User: What surface does this nanobody cover on its target, an HD domain protein from Syntrophorhabdus?

Target: MMRRGIGTYRLNRTESRIFRLARPYLQVRDNELHAQNAVEFALKLLTFYDAERAVVIPAMILHDVGWSRVSEEITRKASRPHGDRQLARVHEAEGVKIGRKILEEVGYDEIRTAEILAIIDGHDTRDETLSINDRIVKDSDKLTRFAKNFWFWTGQLPMEPEELAGTLEGMIDQWFFLPESKEMARVEIARRRLEMDNRDVAPK

Starting binder: DVQLQESGGGLVQAGGSLRLSCAASGSISSLALVGWWRQAPGKEREFVARITSGGSIKLADSVKGRFTISIDSAENTLALQMNRLKPEDTAVYYCFAWGPGDYWGQGTQVTVSS

Predicted starting complex, target first:
């Protein structure tokens, strides 16, 4: 059984350089933490599927860098819908531009660069998947909704933690492409329920 | 990808009623939560009402007893029945869905005149 790794120090040298170059663009919307969680899930999924780490991990690091270019004013105000399709497409297009710059700076393989940028372009707005690599990226992104630190910040959703756990559990089969993603989501739910039981609050 | 479209907003006198509708491009059953938020000029967006996929309903205290939220599965729509409207209910009302992503409608204006 493979142990879950921690943080970005499981990255190889090139991936670490990509992350350092991306970090300035990840300082909005808690995107640095989001990227770290998504990379951890992607690393685990890569142990189960015949996919290309050299595509998946850079795509996970870079997928949300475009939110830095969506106006800082808009993000800071938190008054605009985050699901606005036009803004989603803008952050994807800006992510492609930033991603290209970073991948070119590290001298990344051109064929892999093209695939990484195709995954970033439409990662929120494109429903169909391009490859097993893209399926892992999309599933890893969704798995972050199950992470421990997401639960503590979901106060913006008017749901109690027990209700959130039940709601997320009910969505697993519909939300994920890969069987192991579904199992990982179930494990995360079980962990969240244990944490709720250990907080000294009587079950409702 | 889910697109949400609100309808039913407008101008109404205090004490009147309006019914807002939100049509979804995909099945509402694929969404974990659907609901309504509103934003008055110069204020932050605030919660109004929501239904979870399990059928649990929550309303903001300011609208309890006046507003009712419902889903019409046959029409794949979310509705907000607003009764006994007050001038402080004046806002843009947004439909929101939480699923694989966060989805917002473009909003519909509700204006309550005294």
């Amino acid at each position: 059984m493979m142990r879950r790794g921690i943080g970005t120090y499981r990255l190889n040298r090139t991936e670490s350089r990509i992350f350092r170059l991306a970090r300035p663009y990840l300082q909005v919307r808690d995107n640095e933490l989001h990227a770290q969680n998504a990379v951890e899930f992607a690393l685990k999924l890569l142990t189960f599927y015949d996919a290309e780490r050299a595509v998946v991990i850079p795509a996970m690091i870079l997928h949300d860098v475009g939110w830095s270019r969506v106006s800082e004013e808009i993000t800071r105000k938190a008054s605009r819908p985050h699901g606005d399709r036009q803004l989603a497409r803008v952050h994807e297009a800006e992510g492609v531009k930033i991603g290209r710059k970073i991948l070119e700076e590290v001298g990344y393989d051109e064929i892999r660069t093209a695939e990484i940028l195709a995954i970033i372009d439409g990662h929120d707005t494109r429903d169909e998947t391009l490859s097993i690599n893209d399926r892992i990226v999309k599933d890893s992104d969704k798995l972050t909704r199950f992470a421990k630190n997401f639960w503590f910040w979901t106060g913006q959703l008017p749901m109690e933690p027990e209700e959130l756990a039940g709601t997320l559990e009910g969505m697993i089969d519909q939300w994920f492409f890969l069987p192991e993603s579904k199992e990982m989501a179930r494990v995360e739910i079980a962990r969240r329920r244990l944490e709720m039981d250990n907080r000294d609050v009587a079950p409702k | 990808d889910v697109q949400l479209q609100e309808s039913g907003g407008g101008l109404v006198q205090a004490g009147g009623s309006l019914r807002l509708s939100c049509a979804a491009s995909g099945s509402i059953s694929s969404l974990a939560l659907v609901g309504w938020w509103r934003q008055a000029p110069g204020k932050e967006r605030e919660f109004v009402a929501r239904i979870t996929s399990g059928g649990s309903i929550k309303l903001a205290d300011s609208v309890k007893g006046r507003f009712t939220i419902s889903i019409d599965s046959a029409e794949n729509t979310l509705a907000l029945q607003m009764n006994r409207l007050k001038p402080e209910d004046t806002a843009v009302y947004y439909c929101f869905a939480w699923g694989p992503g966060d989805y917002w409608g473009q909003g519909t204006q509700v204006t309550v005149s005294s």

Model: It covers helices bearing target R145, E163, M171 and W175, plus loops around D124 and P158. Numbering is sequential along each chain, not by antibody convention. All structures and binding effects here are computed, not measured.

User: Binder T52, in CDR2, rests against target M159 and E163. If built, would T52→Y beat the starting design?

Model: Probably not; it is predicted to fall far short. No reliable pose emerges, perhaps because the ring lacks room.

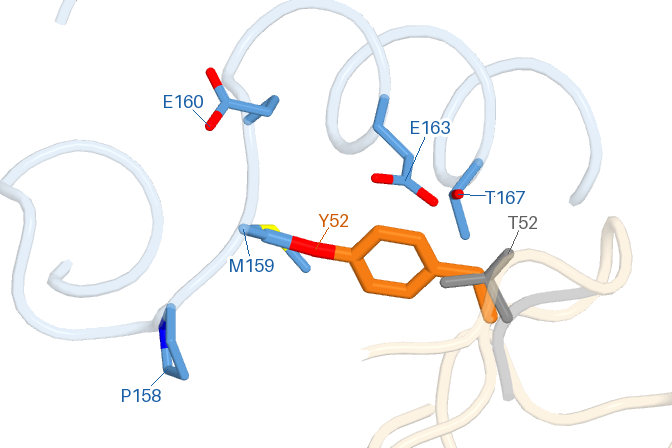
T52→Y near target P158, M159, E160, E163 and T167, with the old side chain gray, the new orange and target residues blue. Dashes in these pictures mark polar contacts in a single prediction; the text goes by what most predictions agree on, which may be fewer bonds.

User: In CDR1, S29 grazes target M171 and Q174, while L33 meets target M159. True or false: S29→R with L33→F weakens predicted binding.

Model: False; modelled binding strengthens, making this the incumbent, or best design so far. Binder R29 stays peripheral, while F33 spans target L157, P158 and M159, plausibly covering that hydrophobic loop better.

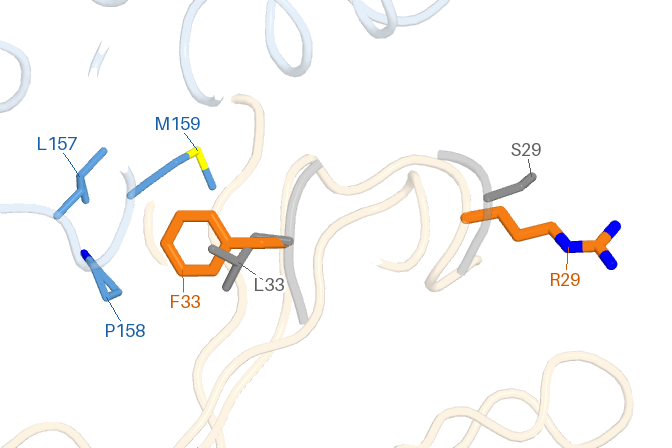
L33→F and S29→R, with target L157, P158 and M159.

User: Say whether F33→L, removing that ring from the target loop, raises binding.

Model: It doesn't; it lowers predicted binding. Leucine reaches only target M159, and this lone reversal shows that phenylalanine contributes.

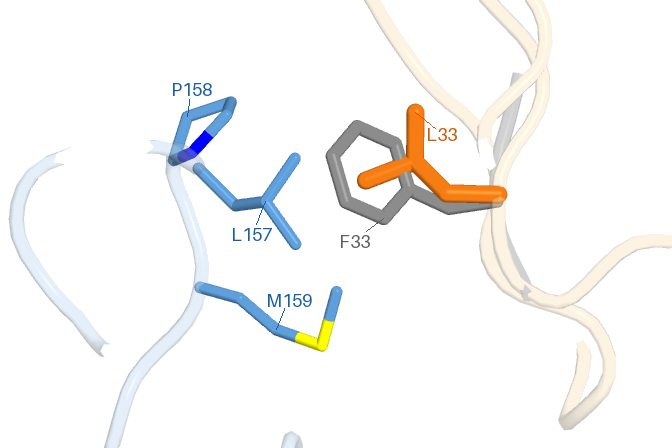
F33→L beside target L157, P158 and M159.

User: CDR1's A32 lies against target W175. Is A32→L a gain-of-affinity mutation?

Model: No, predicted affinity drops sharply. The model finds no convincing pose, suggesting leucine overfills a tight space.

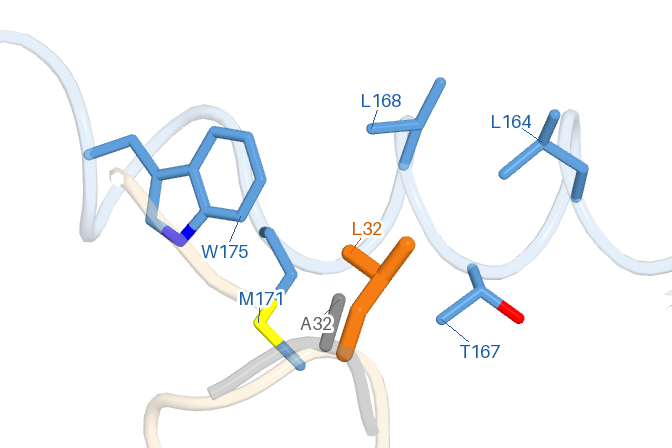
A32→L among target L164, L168, M171 and W175.

User: CDR1's L31 brushes target M171, and CDR3's G99 makes a backbone hydrogen bond to target R145. Does L31→F with G99→A enhance affinity over the incumbent?

Model: No, computed affinity is greatly diminished, with no dependable pose. Added bulk at either position could be responsible.

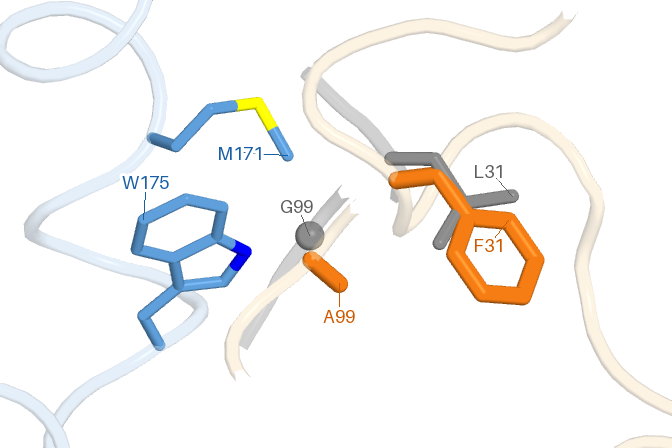
L31→F and G99→A near target M171 and W175.

User: CDR2's K58 contacts target P158, and CDR3's G101 skims target R145. Would a variant with K58→R and G101→V beat the incumbent?

Model: Probably not; it is expected to trail badly. Binder R58 adds a salt bridge to target E160, but V101 finds no lasting partner, and binder G99, P100 and D102 lose their bonds to target R145. Those losses probably outweigh the gain.

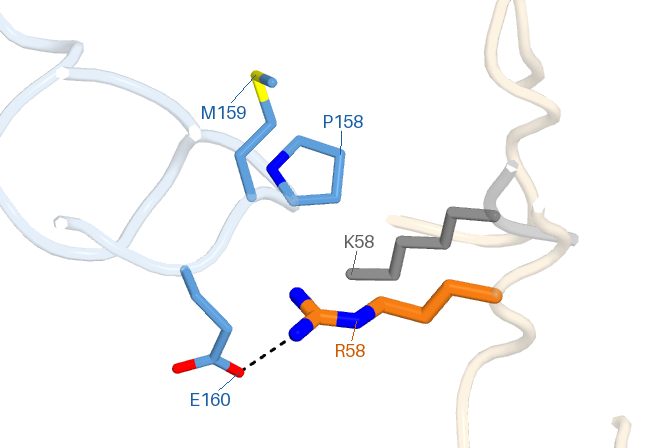
K58→R beside target P158, M159 and E160.

User: Binder T52 now lightly touches target M159, E163 and T167, and binder S56 hydrogen-bonds to that glutamate. True or false: T52→H with S56→N makes a weaker binder.

Model: True, it is predicted to be weaker. Both new residues merely graze target E163, so the missing hydrogen bond may explain it.

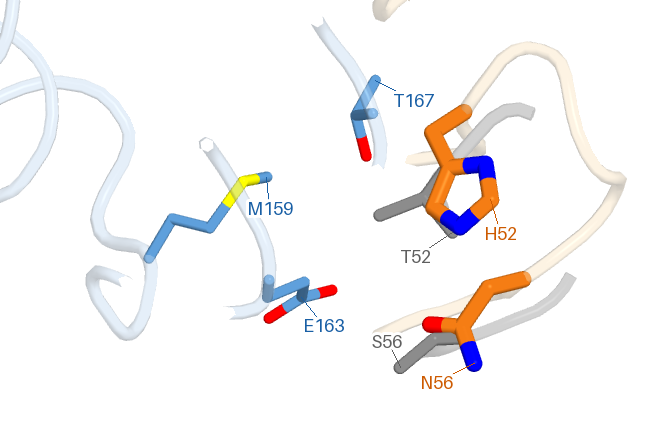
T52→H and S56→N near target M159, E163 and T167.

User: Binder G99 bonds to target R145 through the backbone. Say whether G99→N alone raises binding.

Model: It doesn't; predicted binding falls steeply, and no trustworthy pose appears. The loop may need glycine's small size or unusual backbone angles.

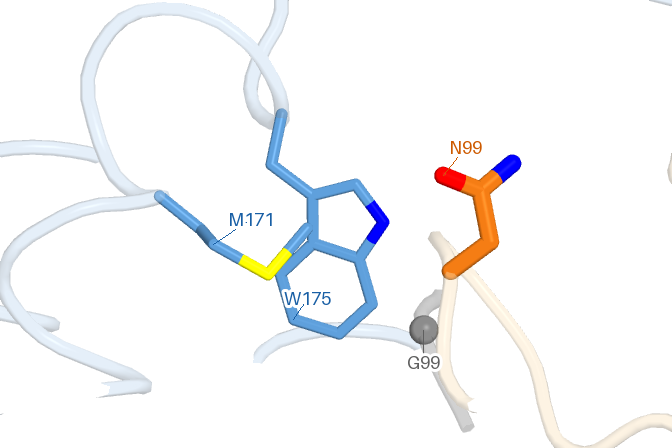
G99→N beside target M171 and W175.

User: CDR3's W98 nestles among target R145, F150, L157, L164 and L168. Does W98→Q gain affinity?

Model: No, it reduces modelled affinity. Glutamine makes only glancing contacts, and binder G99 loses its bond to target R145. This largely hydrophobic pocket seems to need more nonpolar bulk.

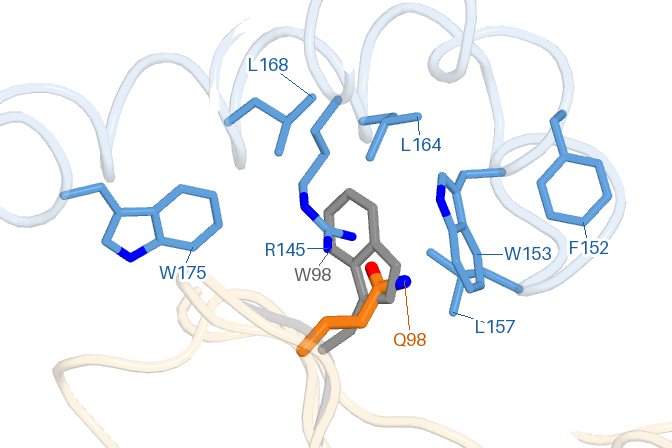
W98→Q among target R145, L157, L164 and L168.

User: Binder G101 hardly reaches target R145. Does the G101→R variant show enhanced affinity?

Model: Yes, predicted affinity is enhanced, and it becomes the incumbent. Arginine lies against target D124, where its positive charge likely complements the acidic surface.

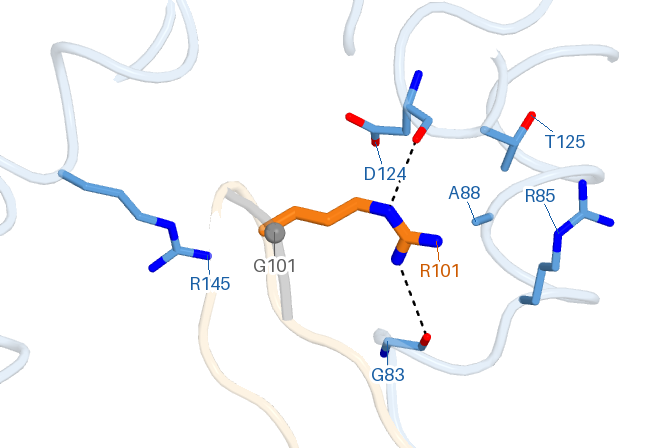
G101→R near target R85, D124, T125 and R145.

User: CDR3's F96 brushes target L157, while R101 meets target D124. Would F96→P with R101→W outperform the incumbent?

Model: Probably not; the prediction is far worse. The pose shifts: binder P96 has no steady contact, W101 meets the target's R29, and binder D1 trades its links to target R85, T125 and D127 for a salt bridge to R145. Proline may distort CDR3's base, though either mutation could be responsible.

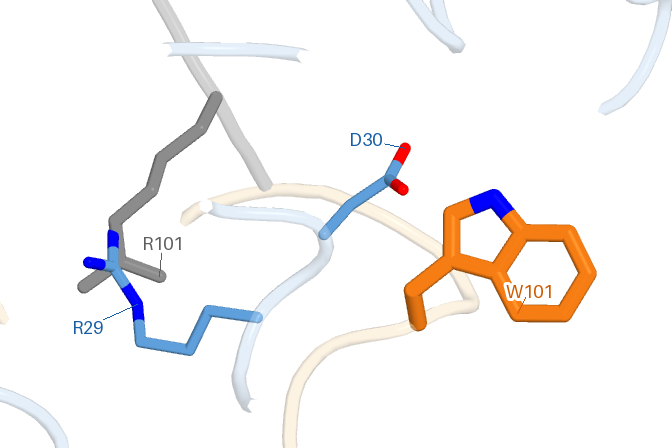
R101→W near target R29 and D30, with the old binder overlaid on the new pose.

User: Binder G99 and P100 both make backbone bonds to target R145, and the proline touches target K142 and W175. True or false: G99→D with P100→F weakens binding.

Model: True, computed binding is much weaker. Binder D99 hydrogen-bonds to target W175, and F100 contacts target K142, R145, F146 and W175. However, backbone bonds from binder D1 to target D127 and binder S30 to target W175 vanish, so the bulkier loop may displace its neighbors.

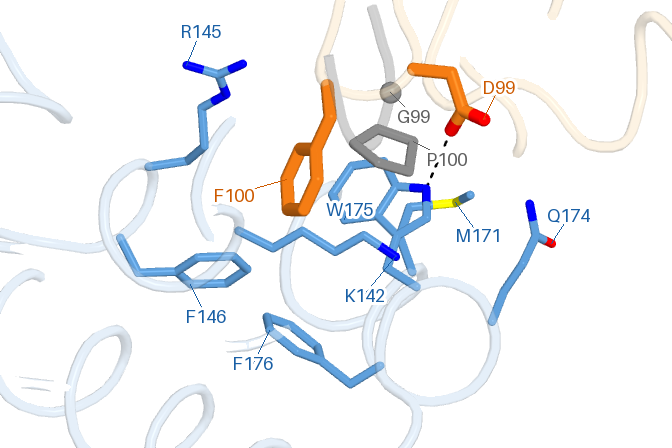
G99→D and P100→F among target K142, R145, F146 and W175.

User: Binder A32 sits against target M171 and W175, and binder R101 against target D124. Say whether A32→S with R101→V raises binding.

Model: It doesn't; expected binding plunges, leaving no credible pose. A hydroxyl in a nonpolar spot or the lost charge might each hurt.

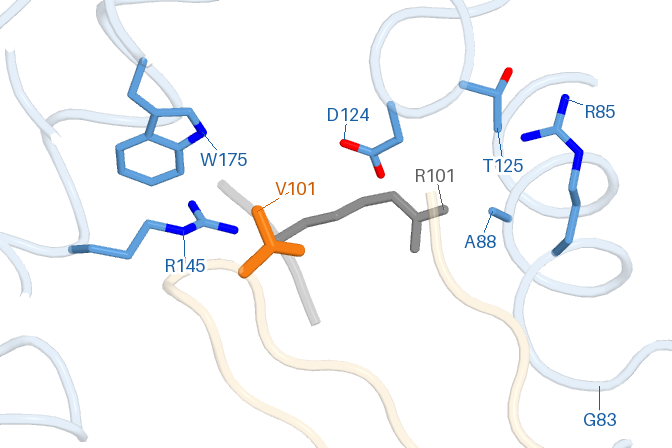
R101→V near target R85, D124, T125 and R145.

User: CDR2's S53 grazes target T167 and M171. Is S53→T a gain-of-affinity mutation?

Model: No, predicted affinity is about unchanged, so the incumbent stays. Threonine settles against target M171, apparently too small a gain to matter.

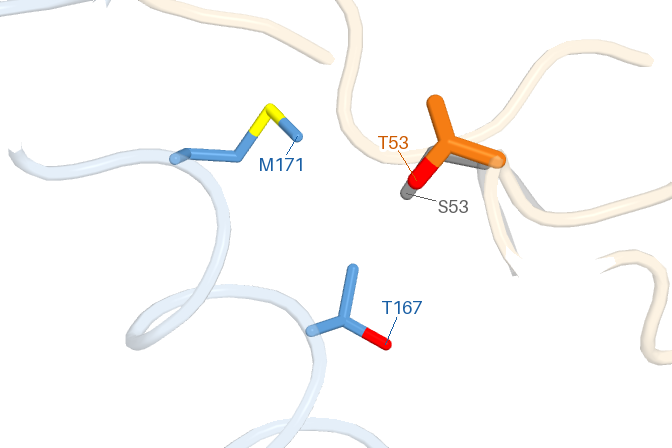
S53→T beside target T167 and M171.

User: Binder T52 skims target M159 and E163. Does T52→N enhance affinity?

Model: No, modelled affinity is comparable, and threonine stays. Asparagine hydrogen-bonds to target E163, perhaps just repaying the cost of shedding water.

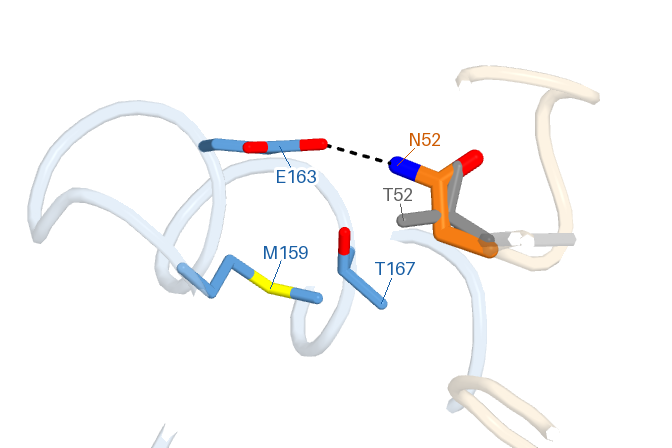
T52→N near target M159, E163 and T167.

User: Binder A32 contacts target M171 and W175, and binder S56 bonds to target E163. Would A32→Y with S56→E beat the incumbent?

Model: Probably not; it is predicted to lag far behind, without a reliable pose. Tyrosine may crowd the helix, and glutamate may repel target E163.

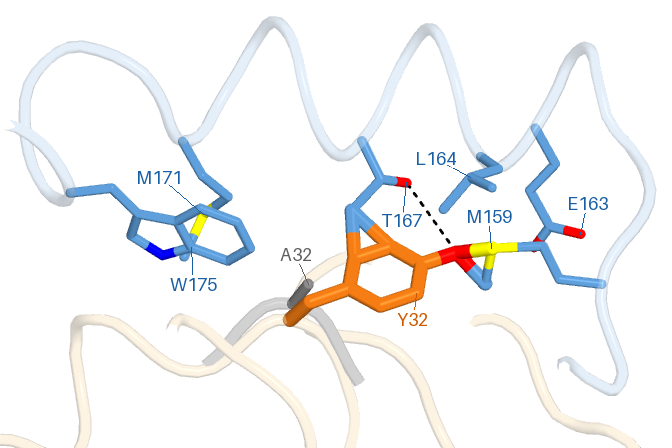
A32→Y among target M159, E163, M171 and W175.

User: CDR1's S30 makes a backbone bond to target W175, and binder S53 brushes target T167 and M171. True or false: S30→M with S53→T weakens binding.

Model: False; predicted binding strengthens, giving a new incumbent. Binder M30 keeps the bond and adds packing against target Q174 and W175, while T53 has no stable contact. Since S53→T alone changes little, methionine is the likelier contributor.

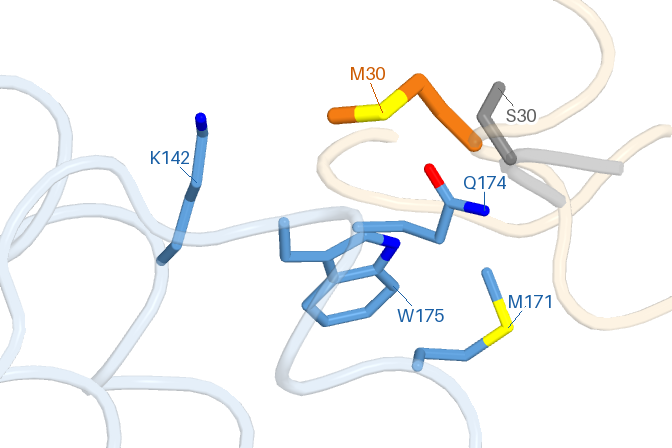
S30→M near target K142, M171, Q174 and W175.

User: Binder G99 still holds its backbone bond to target R145. Say whether G99→M raises binding.

Model: It doesn't; it greatly lowers computed binding. No convincing pose forms, again suggesting that a side chain fits poorly here.

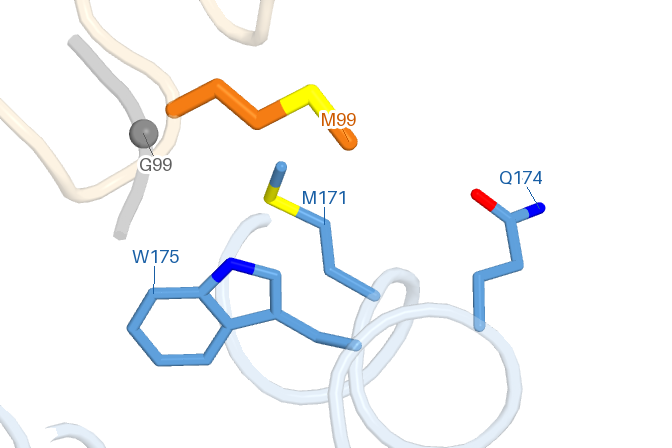
G99→M beside target M171, Q174 and W175.

User: Which design comes out best overall?

Model: The one carrying S29→R, S30→M, L33→F, S53→T and G101→R. Its interface is confidently modelled, and it is predicted to bind far better than the start.

Final binder: DVQLQESGGGLVQAGGSLRLSCAASGSIRMLAFVGWWRQAPGKEREFVARITTGGSIKLADSVKGRFTISIDSAENTLALQMNRLKPEDTAVYYCFAWGPRDYWGQGTQVTVSS

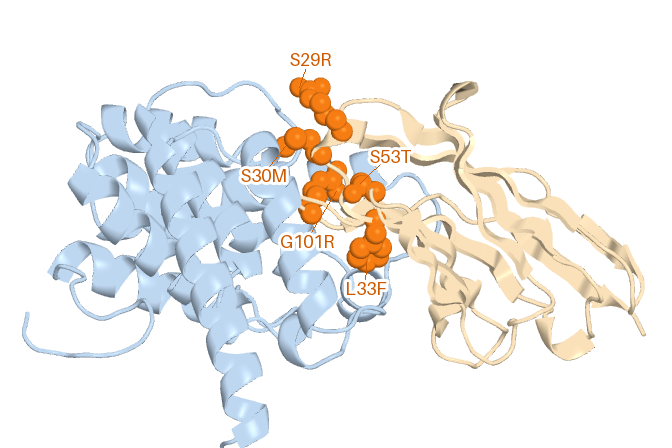
The final complex, with the target pale blue, the binder pale orange and changed side chains as orange spheres.

User: What does this target want from a binder?

Model: The predictions favor hydrophobic side chains at the binder's main contacts: W98 in the pocket lined by target L157, L164 and L168, aromatic F33 over target P158 and M159, and flexible M30 against target Q174 and W175.

They also favor complementary polar groups. In the final model, binder R101 meets target D84 and D124, binder R50 and S56 engage target E163, and binder D102 joins the backbone bonds at G99 and P100 in holding target R145.

They favor keeping binder A32 small and G99 as glycine, and they argue against rings at binder position 52, a smaller polar residue at 98, and new contacts that cost existing backbone hydrogen bonds.